# Mutating a minibinder against a DUF4258 domain

The binder covered a surface of a DUF4258 domain-containing protein from Pseudomonadota where strands, loops and the start of a helix meet, placing aromatic side chains among charged ones. All structures and binding outcomes here were computed, and none was measured experimentally.

Target sequence: MNDANMQRIIRELAQKSENVFFEPHAKKRMRQRNITPTQVYACLRKGVIDEPAHENIRGNWKCTLRHQHAGDLVRLTAVIEKDENGDWIAVVTVF

Starting binder, 84 residues: MSKEEKVLAVLKIFLKAASSELPEDPDAAEWVREEMTSKAKRALESEDDGADKFLVYARRMAVIYQKYLNDPELLEKVDEVINA

Here is the predicted structure of the unmutated complex.
Amino acid sequence: MNDANMQRIIRELAQKSENVFFEPHAKKRMRQRNITPTQVYACLRKGVIDEPAHENIRGNWKCTLRHQHAGDLVRLTAVIEKDENGDWIAVVTVF
Amino acid sequence: MSKEEKVLAVLKIFLKAASSELPEDPDAAEWVREEMTSKAKRALESEDDGADKFLVYARRMAVIYQKYLNDPELLEKVDEVINA
Repeated sequence: MNDANMQRIIRELAQKSENVFFEPHAKKRMRQRNITPTQVYACLRKGVIDEPAHENIRGNWKCTLRHQHAGDLVRLTAVIEKDENGDWIAVVTVF
Repeated sequence: MSKEEKVLAVLKIFLKAASSELPEDPDAAEWVREEMTSKAKRALESEDDGADKFLVYARRMAVIYQKYLNDPELLEKVDEVINA
């Protein structure tokens, strides 16, 4: 999978908040950095690849996205997860 | 097992896991208890596919939170109910 395709898939999935899940570490970093869920959704929906997409050891595609929202720069790491009900996004961390 | 019975059974599994005396992340455990209770209640009040949506949501929650609740069988237990 290349960066353009991964970015497109993330943008499509993130249109529905029900497809986006936050890992506890990401929630902790959001509190520490005063980053809101709205800013994270903006990054997923409008962001650009900041670190190239790669397949992790479990076979899931992972990338880093960045987006400037309302003057704030948001960077996050996302993984595309798969199950019998389709694909979904795990937000692993926020920078 | 009815869809409503599955929702309640899955909720009980999460509440037990999130009420462990030795959670890896107590703040995550508290959030899981509140979130799953709220989502289950909304699913049971729904007239349509609320139970099915809850079960999809719950399985994904188990994938993420199994480690943080220190319950390595959480996903398996949830799957057993979903497939019952």

Each design was compared with the parent, the best design up to that point. Mutations always refer to the binder, and target residues are labelled as such.

## 1. D25A, W31L, R60N

Loop residue D25 grazed target P24, and W31 in helix 2 lay against target K27. R60 in helix 3 rested on target F21 and W88 and formed a salt bridge with target D83. The result was a large predicted loss, with no reliable binding pose. Asparagine lacks arginine's reach and charge, although any of the mutations could have contributed.

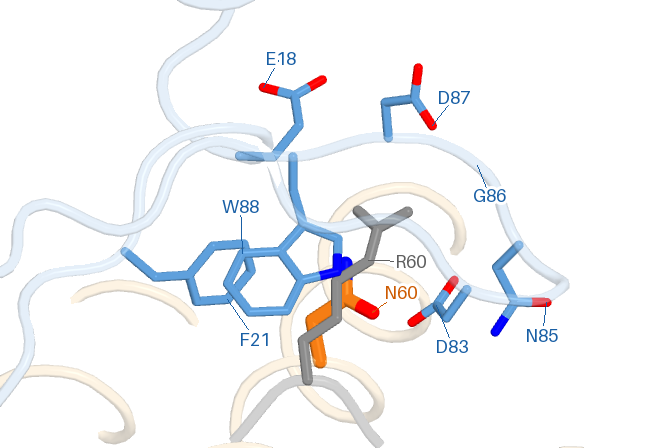
R60N near target F21, D83 and W88, with the old side chain gray, the new one orange and target residues blue. The close-ups each come from a single predicted structure, whose polar contacts are dashed; only those that persist from model to model count as bonds in the text.

## 2. R60L, I64L, Y68M

These mutations ran along helix 3, replacing R60, I64 (against target F21, E23 and W88) and Y68 (against target P24). Together they were predicted to be highly damaging, and the binder could not be confidently placed. Leucine at 60 kept a hydrocarbon surface but could not pair with target D83, one possible cause.

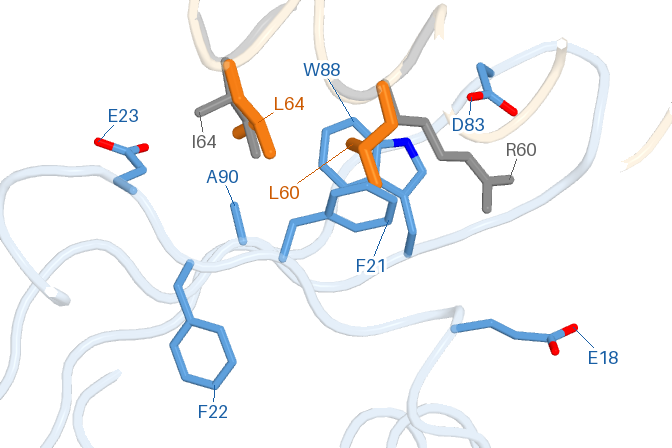
R60L and I64L, overlaid on the parent's pose, near target F21, E23, D83 and W88.

## 3. Y57W, R59H, R60K, I64V

In helix 3, Y57 joined R60 and I64 on target F21, while R59 only brushed target D83. A large predicted loss followed, again without a dependable pose. Lysine retained the charge at 60 but not arginine's flat guanidinium group, which suits both aromatic rings and carboxylates. Its effect was not separable from the others.

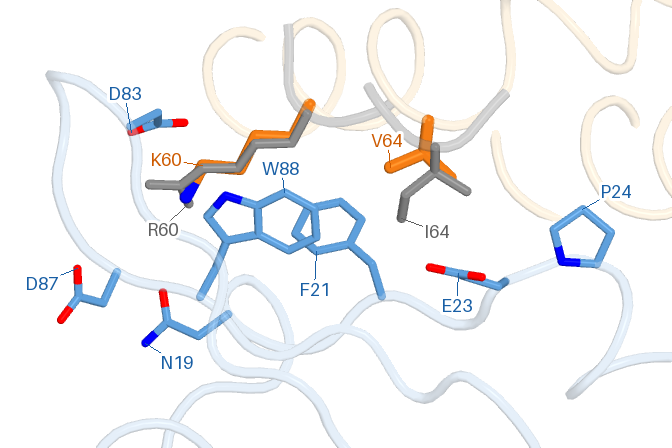
R60K and I64V near target F21, E23, D83 and W88.

## 4. L22S, D27E, V56T, M61A

Neither L22 in the loop nor D27 in helix 2 made steady target contact. In helix 3, V56 touched target N85 and M61 touched target F21. The combination gave a predicted gain and became the parent.

E27 lay along target K28 and formed a salt bridge with target R31, while T56 added a hydrogen bond to target N85. S22 stayed off the target, and A61 barely reached target F21. Binder D25 also paired with target K28, and binder W31 extended onto target P24 and K28. The new polar contacts plausibly outweighed the reduced packing at 61.

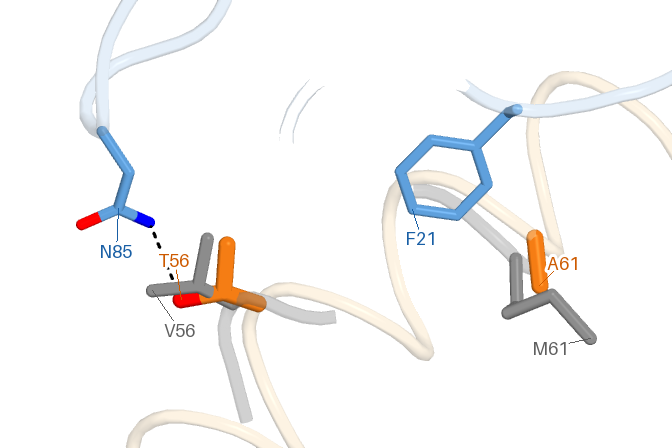
V56T and M61A near target N85 and F21.

## 5. T56S, R60K, Y65F

T56 was hydrogen-bonded to target N85, R60 spanned target F21, W88 and D83, and Y65 in helix 3 leaned on target P24. Though chemically conservative, the set was predicted to be severely damaging and yielded no trustworthy pose. This second loss involving R60K suggested that positive charge alone was insufficient there.

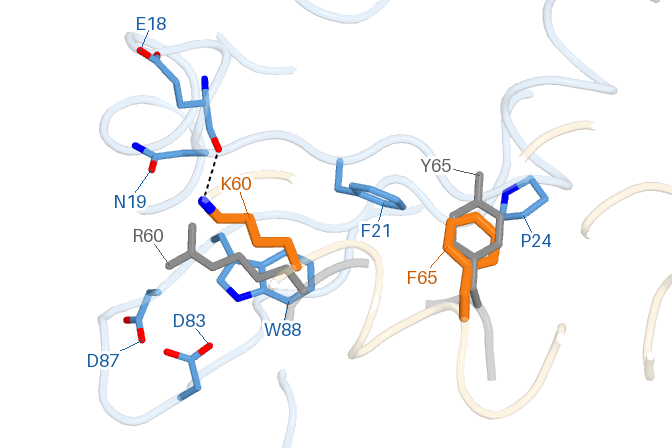
R60K and Y65F near target F21, P24, D83 and W88.

## 6. P23V, Y57M, N83H

P23 in the loop and N83 in helix 4 had no lasting target contacts, whereas Y57 rested on target F21. This design was predicted to be advantageous and was carried forward. M57 kept the contact with target F21, and V23 remained clear of the target. H83 both touched and hydrogen-bonded to target E84. That extension of the interface may explain the gain, but it was not tested alone.

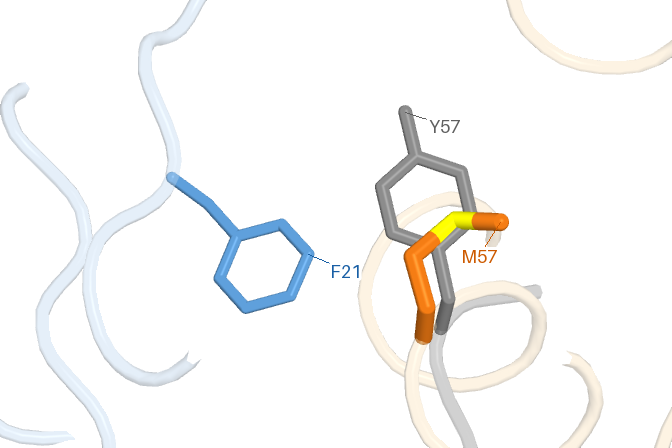
Y57M beside target F21.

## 7. K16D, W31D, Y68H

K16 in helix 1 made no steady contact, and W31 covered target P24, K27 and K28. Y68 now lay against target E23, P24 and H25, with a hydrogen bond to that glutamate. The mutations were predicted to be tolerated, without displacing the parent.

D16 stayed off the target, H68 retained only target P24, and binder K67 lost its salt bridge with target E23. However, D31 paired with target R31, which binder E27 also pressed against, perhaps compensating.

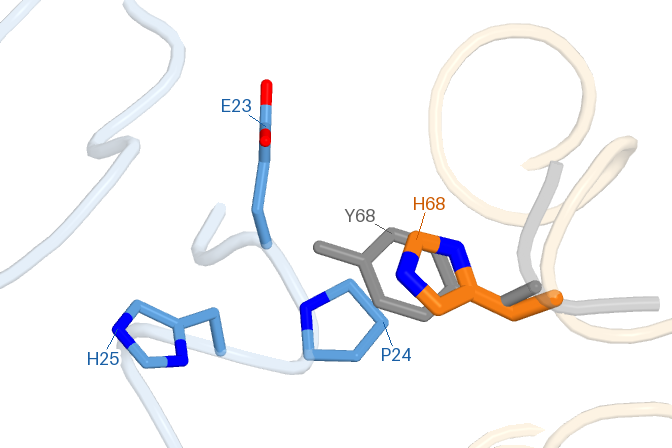
Y68H near target E23, P24 and H25.

## 8. D25E, E27D, W31I

All of these residues touched target K28: D25 through a salt bridge, E27 and W31 through packing. E27 also paired with target R31. The predicted loss was large. E25 made no steady contact, D27 paired with target K28 instead of R31, and I31 touched only target P24. With the charges unchanged, side-chain length and shape probably mattered.

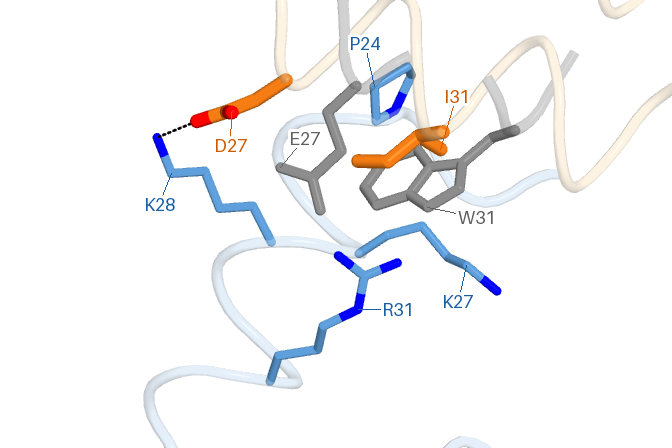
W31I and E27D near target P24, K27, K28 and R31.

## 9. D25N, E27I, E35D, I64V

D25 and E27 paired with target K28 and R31, respectively, E35 in helix 2 had no steady partner, and I64 sat on target F21, E23 and W88. Their replacement was predicted to be strongly damaging.

N25 and I27 lost contact, D35 grazed target F21, and V64 kept isoleucine's partners. Binder M57 and R60 left target F21 and binder A28 left target P24, while new contacts included a hydrogen bond from R60 to the target E18 backbone. Removing the acids facing the basic helix may have shifted the binder.

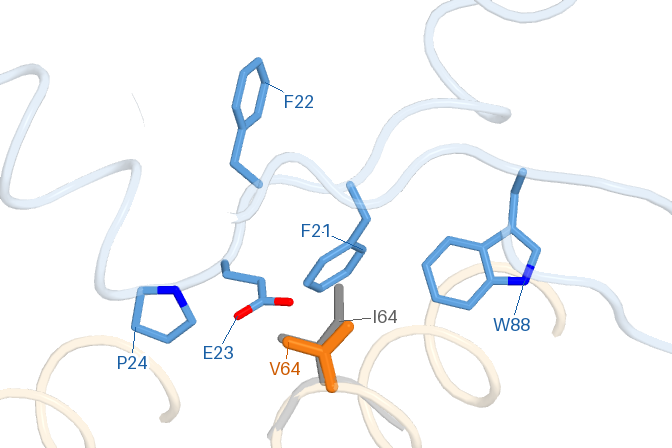
I64V near target F21, E23 and W88.

## 10. E27A, R59K, Y68R, H83Y

E27 engaged target K28 and R31, R59 skimmed target D83, Y68 covered target E23, P24 and H25, and H83 bonded to target E84. The design showed a large predicted loss and no credible pose. Several separate parts of the interface had changed at once, so the cause could not be assigned.

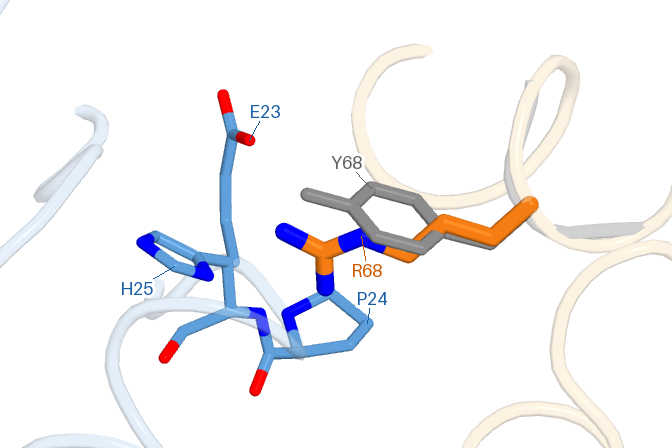
Y68R, overlaid on the parent's pose, near target E23, P24 and H25.

## 11. A61Q

In the current parent, A61 in helix 3 had no steady target contact. This single mutation produced a predicted gain and was retained. Q61 packed against target F21, and binder Y68 gained a hydrogen bond to the target H25 backbone. Glutamine's longer side chain likely restored coverage of the ring while offering a polar tip compatible with solvent.

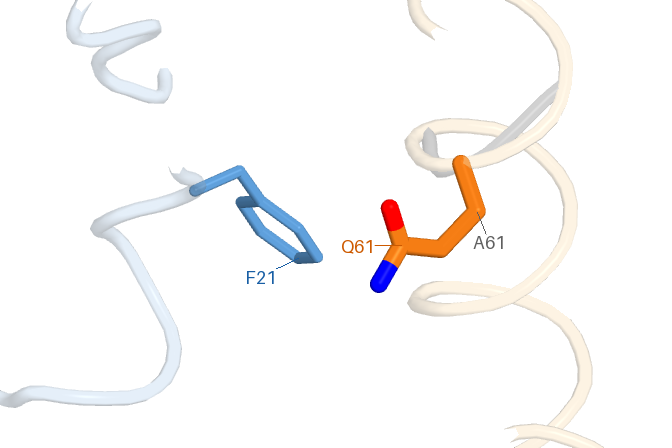
A61Q beside target F21.

## 12. D25E, E27S, R60M

D25, E27 and R60 formed salt bridges with target K28, R31 and D83, respectively. Changing them was predicted to be very damaging, leaving the binder's position uncertain. Methionine could mimic arginine's hydrocarbon stem, but neither it nor serine could maintain an ion pair, a likely source of the loss.

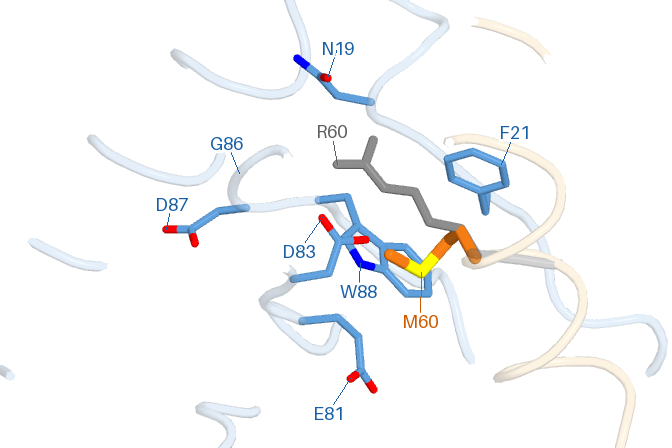
R60M, overlaid on the parent's pose, near target F21, D83 and W88.

## 13. E27D, E35K, M57F

E27 reached target K28 and R31, E35 lightly touched target K27, and M57 lay on target F21. Predicted binding was essentially unchanged, and the parent was kept. F57 preserved the contact with target F21, but D27 and K35 had no steady partners, and binder W31 lost target P24 and K28. The contacts did not explain why this was tolerated.

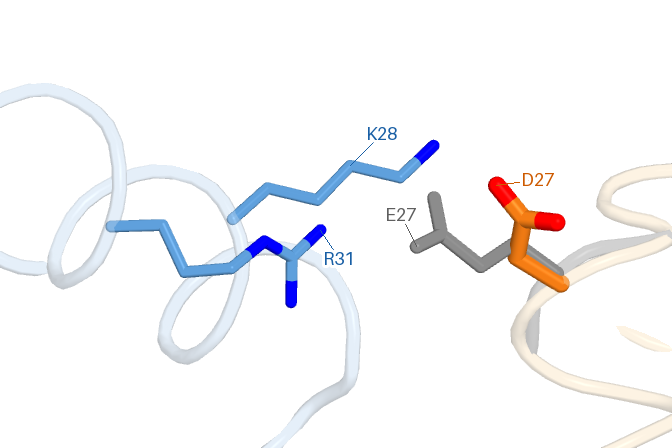
E27D near target K28 and R31.

## 14. E27D, A28K, R59S

In helix 2, E27 engaged target K28 and R31, and A28 sat against target P24. R59 was marginally in touch with target D83. A large predicted loss resulted.

None of the new residues held a contact. Binder D25 lost its salt bridge, Y68 its backbone hydrogen bond and H83 its packing, although binder E35 paired with target K27. Since E27D had been tolerated in design 13, A28K was a likelier cause, introducing bulk and positive charge beside a basic helix.

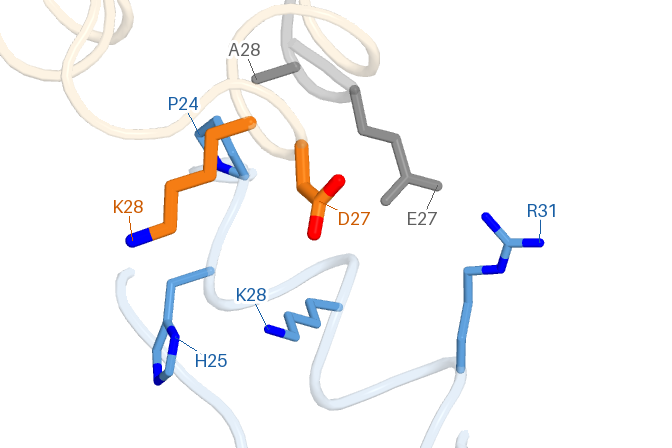
E27D and A28K near target P24, H25, K28 and R31.

## 15. W31D, A51K, Q61N, I64L

W31 covered target P24, K27 and K28, and A51 in helix 3 lay off the interface. Q61 and I64 shared target F21, with I64 also touching target E23 and W88. The set was predicted to be neutral and was not adopted.

L64 kept the same partners, K51 had none, and N61 scarcely reached target F21. Binder E27 left target K28, and Y68 lost its backbone bond. These losses were possibly offset as D31 paired with target R31, and binder E35 and Y65 made polar contacts with target K27.

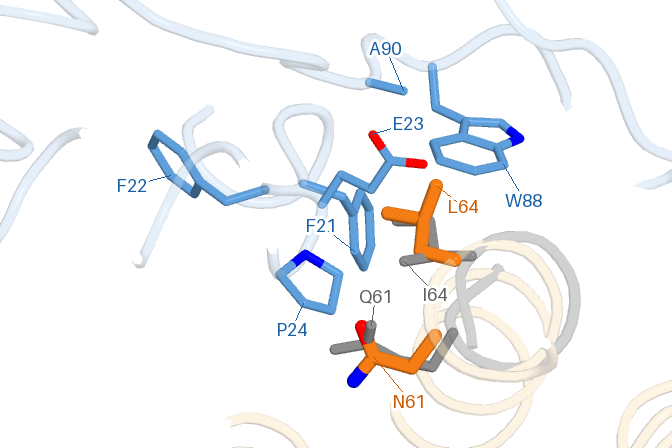
I64L and Q61N near target F21, E23 and W88.

## 16. W31T

W31, resting on target P24, K27 and K28, was mutated alone. Threonine was predicted to be tolerated, and the parent stood. T31 only brushed target K27, and binder E27 stopped packing against target K28, but binder E35 formed a salt bridge with target K27. The indole thus appeared dispensable, perhaps because an ion pair could substitute for it.

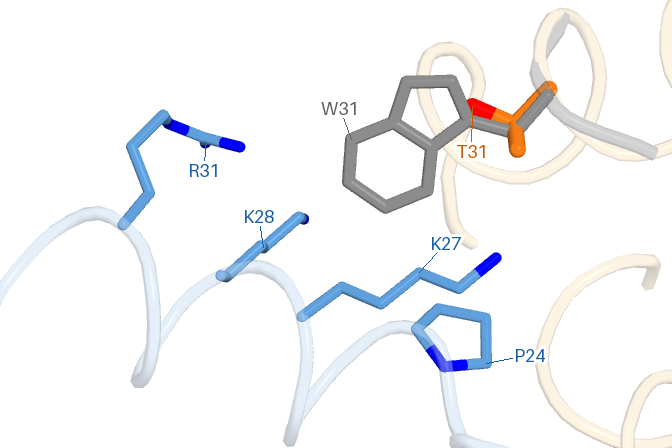
W31T near target P24, K27, K28 and R31.

## The resulting binder

Design 11 was the best overall, with a confidently modelled interface and a large predicted gain over the start. It carried L22S, P23V, D27E, V56T, Y57M, M61Q and N83H.

Final sequence: MSKEEKVLAVLKIFLKAASSESVEDPEAAEWVREEMTSKAKRALESEDDGADKFLTMARRQAVIYQKYLNDPELLEKVDEVIHA

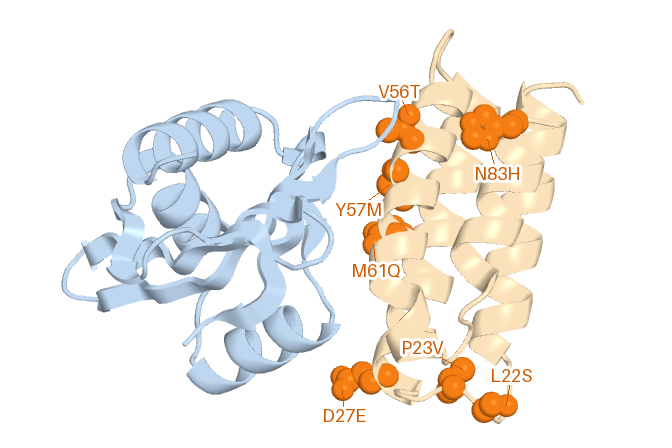
The final complex, with the target pale blue, the binder pale orange and side chains differing from the start as orange spheres.

## What the predictions favored

The predictions favored covering target F21 and W88 with helix 3: arginine at 60, also paired with target D83, aliphatic residues at 63 and 64, and methionine or phenylalanine at 57. Glutamine at 61 was the only gain isolated by a single mutation. Around target E23, P24 and H25, the preferred binder had alanine at 28, tyrosines at 65 and 68, and lysine at 67.

At the edges, acidic binder residues D25 and E27 suited target K28 and R31, while hydrogen-bonding T56 and H83 suited target N85 and E84. Binder position 31 accepted tryptophan, threonine or aspartate.

Replacing binder R60 or D25, even conservatively, always accompanied a large predicted loss, as did an uncharged residue at 27 or lysine at 28. The predictions argued against these changes, although each was seen only alongside other mutations.